Q: The target is a CopG-family ribbon-helix-helix protein from Rothia kristinae: MSPDPIRRGRPPVSYDAQAGGESPFLNFTVPAEVIPQMQRAAGAAGQSRAAWTRHVLISGVQAQALPAEDPARGPATRVVNVRVPARLLDELQELADGTGVSRAAAARALVLDALAE

The starting minibinder is: SEEEERRYRRLPREDRRALAELSRPGVRFTDGDAEFLDELVEELPEADRREMARRAAANADRPDGAGFMRLLMISMRNRPELRRAFRRHFFGQ

Modelled complex:
């Protein structure tokens, strides 16, 4: 993720797309069986899958630690997509870099941890 | 949607075949594939990214990324160099 070359006193990027002017896409992989689990968790919370996923990612980056992935789950072979605020994307990248994994792997780990609760 | 279907049908045959192959059950994607898709979106002009975001919002509850890849390819309909990069990445040129 490159920095925005335009202006600022750049307004702080927020979790609200309005403040950043953009809502970048985030793609990551999950095991195939995880997709219906995400849909059920989102439905139980009264949220779309996208909103549920954003909340999971926000909570995870705020905790500043990535959980270990459960190796008993199947291989992460299915792409999921979500729109996220640019700031959340940047913070997720920072957390991933600090842990030594890709951003996609960080997102997956957070989602899998949320589903295990 | 009807508009997305029309735009899909107007894509060149090789691009439609690529999407069909990636939509088959059993196709496996990696984290590198997911990050490639993120990078490819960033190559679109801002207006095209915003349009793509509007259309993606209508499909937010789709179970996997197949709908996203189709939308991305449609969004690249006037960018043959990006469609070639997509095919090269997934099918090895």
């Amino acid at each position: 993720m490159s920095p925005d070359p335009i202006r600022r006193g750049r307004p702080p990027v927020s979790y609200d797309a309005q403040a950043g002017g953009e809502s970048p896409f985030l793609n990551f992989t999950v095991p195939a069986e995880v997709i219906p689990q995400m849909q059920r968790a989102a439905g139980a919370a009264g949220q779309s899958r996208a909103a549920w996923t954003r909340h999971v990612l926000i909570s995870g980056v705020q905790a500043q630690a990535l959980p270990a992935e459960d190796p008993a789950r199947g291989p992460a072979t299915r792409v999921v997509n979500v729109r996220v605020p640019a700031r959340l994307l940047d913070e997720l990248q920072e957390l991933a870099d600090g842990t030594g994994v890709s951003r996609a792997a960080a997102a997956r780990a957070l989602v899998l941890d949320a589903l295990a609760e | 949607s009807e508009e997305e279907e029309r735009r899909y049908r107007r894509l060149p045959r090789e691009d439609r075949r690529a999407l069909a192959e990636l939509s088959r059950p059993g196709v496996r994607f990696t984290d590198g594939d997911a990050e490639f898709l993120d990078e490819l979106v960033e190559e679109l002009p801002e207006a095209d990214r915003r349009e793509m975001a509007r259309r993606a919002a209508a499909n937010a509850d789709r179970p996997d990324g197949a709908g996203f890849m189709r939308l991305l390819m449609i969004s690249m309909r006037n960018r043959p160099e990006l469609r070639r990069a997509f095919r090269r990445h997934f099918f090895g040129q």

Where do they meet?

A: Mainly along two target strands, F25 to T29 and T77 to R83, flanked by arginines including R49, R103 and R108. All structures and outcomes here are model predictions, untested by experiment.

Q: The opening round swaps binder D to T at position 31 and D to S at 38. These aspartates pair with target R108 and R103, respectively. Is that an improvement or a regression?

A: A large predicted regression, with no reliable pose. Removing both charges probably costs two anchoring salt bridges.

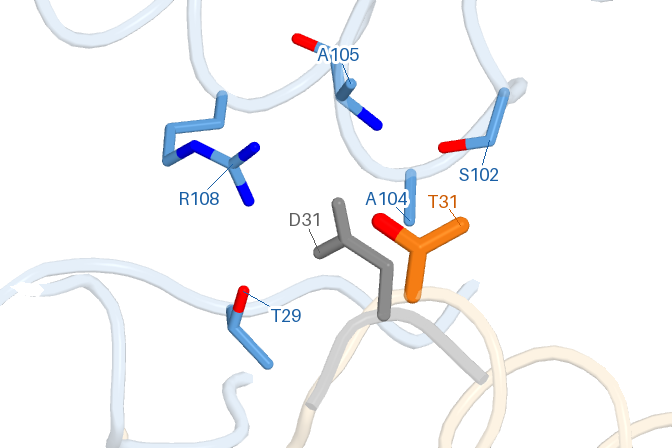
D to T at position 31 near target T29 and R108, with the old side chain gray, the new orange and target residues blue. Here and below, any dashes link polar atoms that lie close in one sampled model; the text goes by what most predictions agree on, which may be fewer bonds.

Q: Next come P to L at 63 and D to I at 64. The backbone of binder P63 hydrogen-bonds to target R49, which D64 grazes. Gain, loss or wash?

A: A heavy predicted loss, without a settled pose. Two greasy residues may suit this loop poorly.

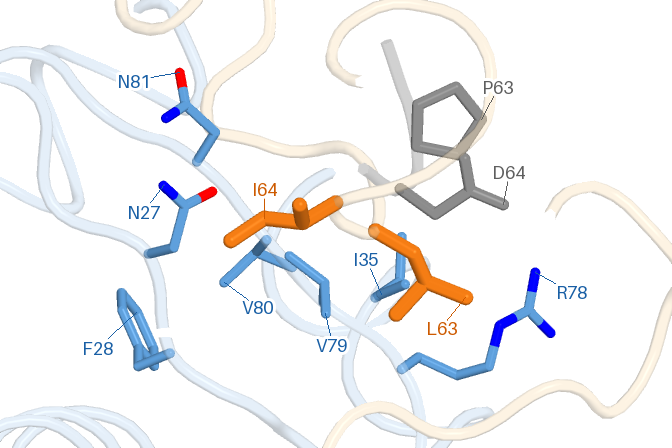
P to L at 63 and D to I at 64, near target I35 and V79.

Q: Take A to S at 34, E to M at 42, P to Q at 63 and D to L at 64. Binder A34 rests on target N27 and F28, E42 brushes P24, and the loop pair lies by R49. An upgrade?

A: No, a steep predicted downgrade. The pose is uncertain, and no single swap can be blamed.

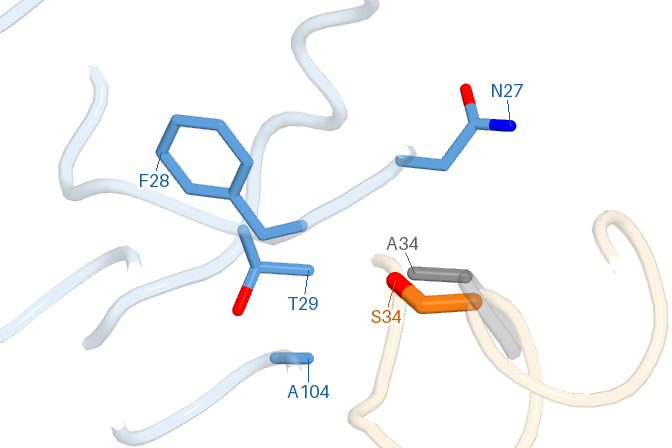
A to S at 34, near target N27 and F28.

Q: Consider S to D at 23, A to R at 53, A to D at 60 and M to L at 76. Binder A53 leans on target R83, A60 skims R49 and A50, and the others lack steady contacts. Does binding improve or worsen?

A: It is predicted to improve, so all four carry forward. Binder R53 hydrogen-bonds to the target's G21 backbone and lies against S23 and F25. Its reach may explain the gain, since the others make no steady contact, but it isn't tested alone.

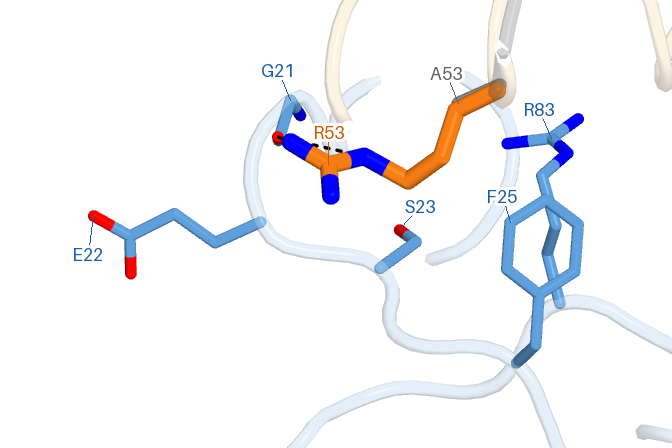
A to R at 53, near target G21, S23 and F25.

Q: What about V to Q at 27 and D to T at 38? Binder V27 grazes target T77 and R78, while D38 bonds to N27 and R103. Improvement or regression?

A: A predicted regression. Binder Q27 adds a backbone bond to target T77, but T38 keeps just a hydrogen bond to N27. Neutral threonine cannot replace the salt bridge, a likely cost.

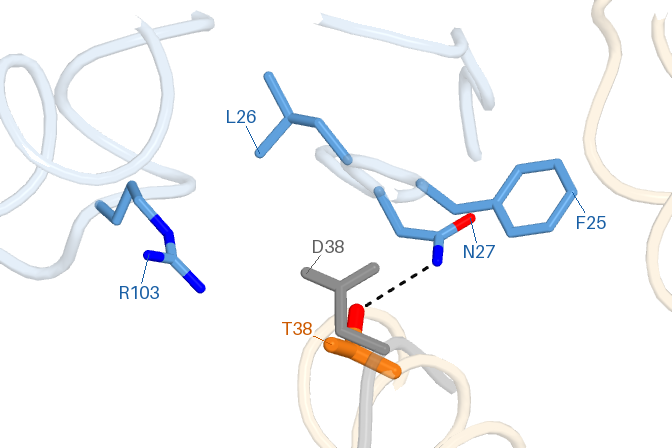
D to T at 38, near target N27 and R103.

Q: Now F to Q at 29, A to S at 34, L to Y at 37 and P to W at 63. The old residues touch target T77 to V79, N27 and F28, N27 and V79, and I35 and R49, respectively. Gain, loss or wash?

A: A large predicted loss, with no trustworthy pose. Changing four packing residues may disrupt the fit.

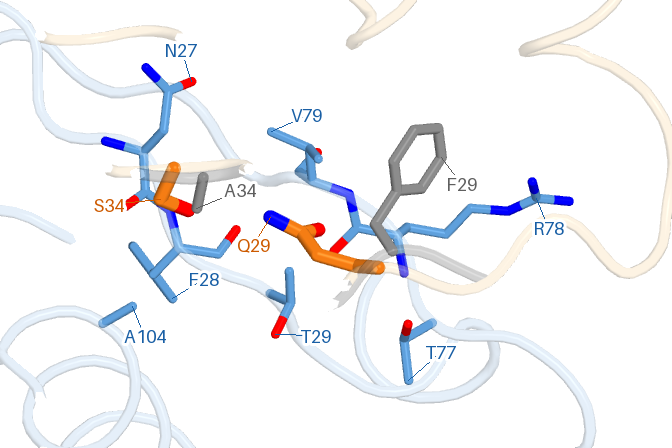
F to Q at 29 and A to S at 34, near target N27, F28 and V79.

Q: Is D to Q at 38 with F to W at 68 an upgrade? Binder D38 holds target N27 and R103; F68 covers F25, N27 and N81.

A: No, a major predicted downgrade. Binder Q38 still bonds to target N27 and W68 adds a hydrogen bond to N81, but the R103 salt bridge goes, as does binder L37's packing. Extra hydrogen bonds apparently don't compensate.

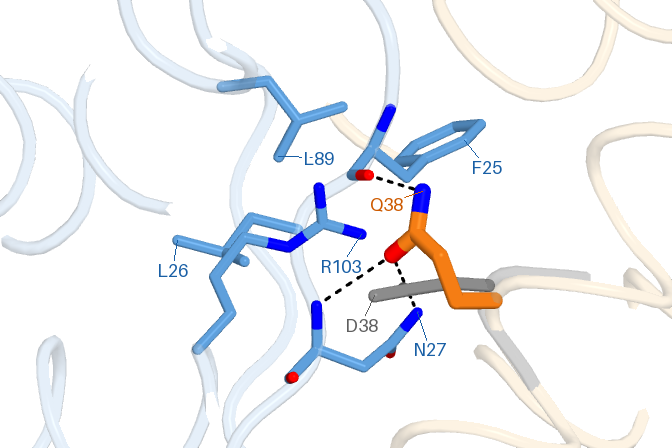
D to Q at 38, near target N27 and R103.

Q: Do R to F at 24 and R to I at 53 improve or worsen binding? Binder R24 brushes target R78; R53 reaches G21, S23 and F25.

A: They worsen it greatly in the model, leaving the pose unresolved. Branched isoleucine lacks arginine's reach and polar tip, though either swap could be responsible.

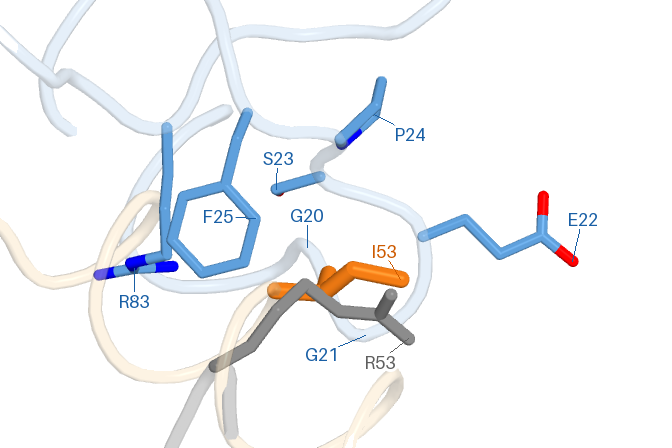
R to I at 53, near target G21, S23 and F25.

Q: Take A to V at 57, where alanine hardly touches target R83. Improvement or regression?

A: Neither; it is predicted to perform on par and isn't kept. Valine also just skims R83, and a new backbone bond from binder P63 to target N81 brings no evident benefit.

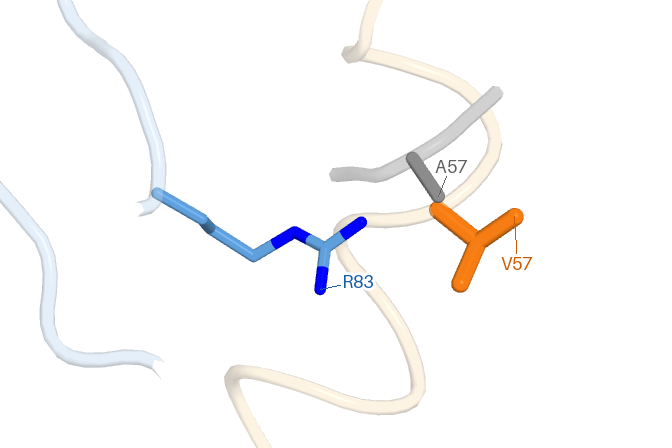
A to V at 57, near target R83.

Q: Next are P to L at 25, E to V at 35, R to H at 53 and D to E at 61. Binder R53 spans target G21, S23 and F25, E35 grazes S102, D61 grazes S48 and R49, and P25 has no steady partner. Gain, loss or wash?

A: A severe predicted loss, with no dependable pose. Histidine may be too short at 53, but the other swaps cloud that reading.

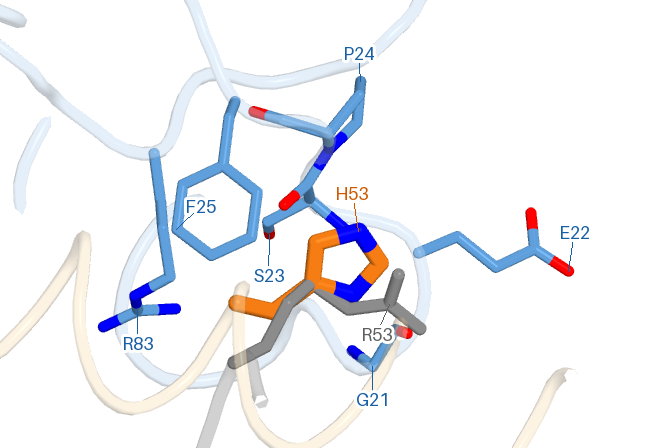
R to H at 53, near target G21, S23 and F25.

Q: Are E to R at 43 and R to Y at 87 an upgrade? Neither old residue steadily touches the target.

A: Yes, a predicted upgrade, and both join the best design so far. The new residues make no steady contact either, so the interface doesn't explain it.

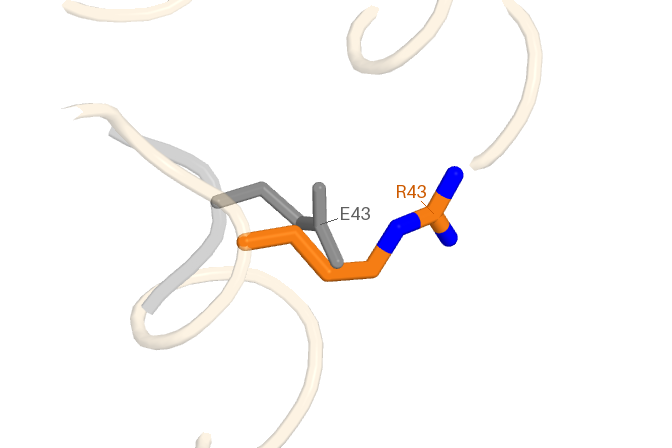
E to R at 43, with no target residue close enough to draw.

Q: Alanine at binder position 56 sits against target F25. Does A to L at 56 improve or worsen binding?

A: It is predicted to worsen it. Leucine still meets F25, and binder V41 joins it, but binder G65 loses its backbone bond to target V79. The added bulk may nudge the binder out of position.

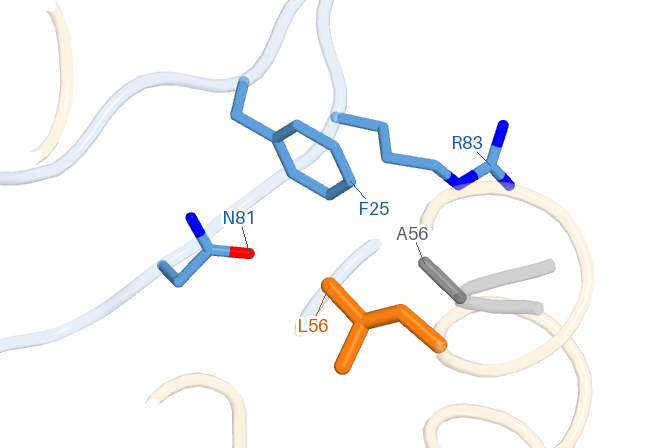
A to L at 56, near target F25.

Q: Consider V to A at 27, F to M at 29, R to M at 53 and G to I at 65. The old residues contact target R78, T77 and V79, S23 and F25, and V79, respectively. Improvement or regression?

A: A large predicted regression. Binder A27 and M29 keep their contacts, M53 spreads over target E22 to F25, and D60 gains salt bridges. However, I65 trades a backbone bond for packing and binder L37 leaves target N27, perhaps signalling a poorer fit.

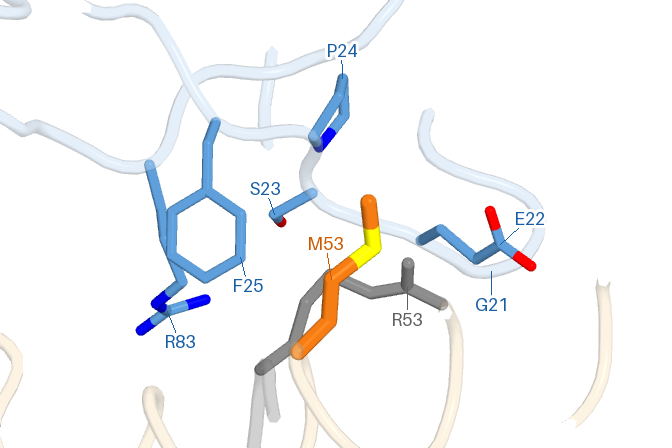
R to M at 53, near target E22 to F25.

Q: Now P to E at 63, where proline rests against target R49. Gain, loss or wash?

A: A predicted gain, and it stays. Binder E63 bonds to R49 through its backbone, and D60 pairs with target R54 and R83, although G65 loses its bond to target V79 and F68 leaves N27. A more flexible, acidic loop may suit this arginine-rich patch.

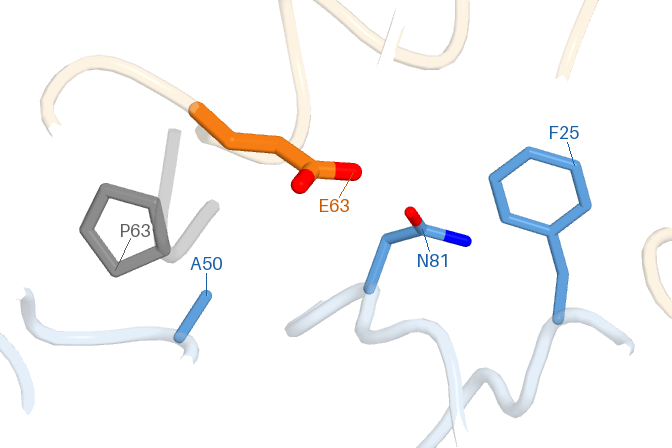
P to E at 63, near target F25, A50 and N81.

Q: Take A to Q at 34, D to W at 38, D to N at 61 and G to Y at 65. Binder A34 and D38 press on target N27, D38 also pairs with R103, and D61 and G65 skim S48 and V79. An upgrade?

A: No, a sharp predicted downgrade, without a credible pose. Crowding and the loss of charge at 38 are plausible causes.

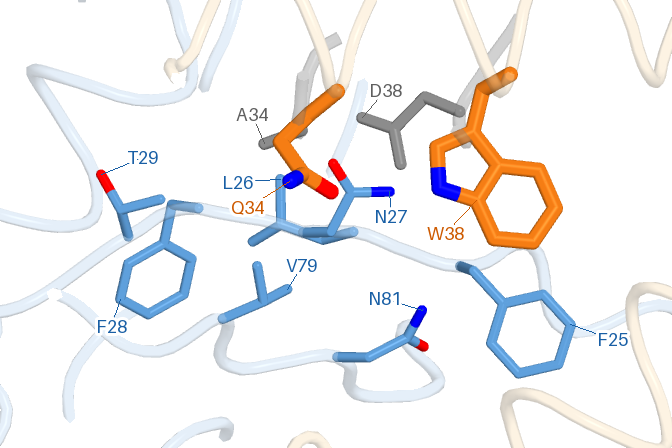
D to W at 38 and A to Q at 34, near target N27 and F28.

Q: Do F to Q at 29 and A to E at 56 improve or worsen binding? Binder F29 contacts target T77 and V79; A56 touches F25.

A: They worsen predicted binding greatly. Binder Q29 adds a bond to the target's V79 backbone and E56 pairs with R83, but binder D60 loses both salt bridges. Glutamate may compete for R83, while glutamine offers V79 less hydrophobic cover.

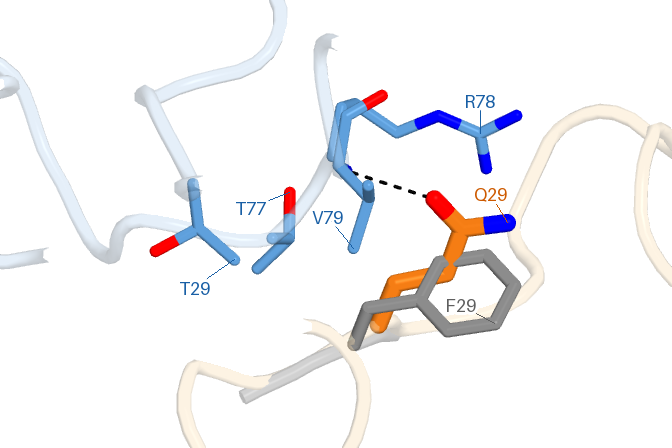
F to Q at 29, near target T77 and V79.

Q: Which design is best overall?

A: The one from round 14, predicted to bind far better than the start, with a confidently modelled interface. It carries the swaps from rounds 4, 11 and 14: SEEEERRYRRLPREDRRALAELDRPGVRFTDGDAEFLDELVERLPEADRREMRRRAAANDDREDGAGFMRLLMISLRNRPELRRAFYRHFFGQ

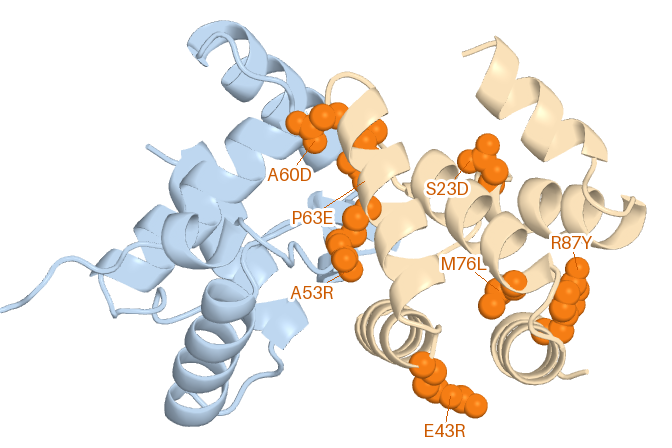
The final complex, with the target pale blue, the binder pale orange and changed side chains as orange spheres.

Q: What does this target want from a binder?

A: The predictions favor acids facing its arginines: binder D31 at R108, D38 at R103, and D60 at R54 and R83, with glutamate nearby at 63. They favor hydrophobic cover along its strands, with binder F29 on V79, L37 on N27, and M52 and F68 on F25, joined there by the long arginine at 53. Small residues seem preferable at binder positions 34, 56 and 65.

The predictions argue against removing the charge at 38, enlarging 56, or making the loop at 63 and 64 greasy. Only the preferences at 56 and 63 have single swaps behind them; the rest are inferred from contacts and combined swaps.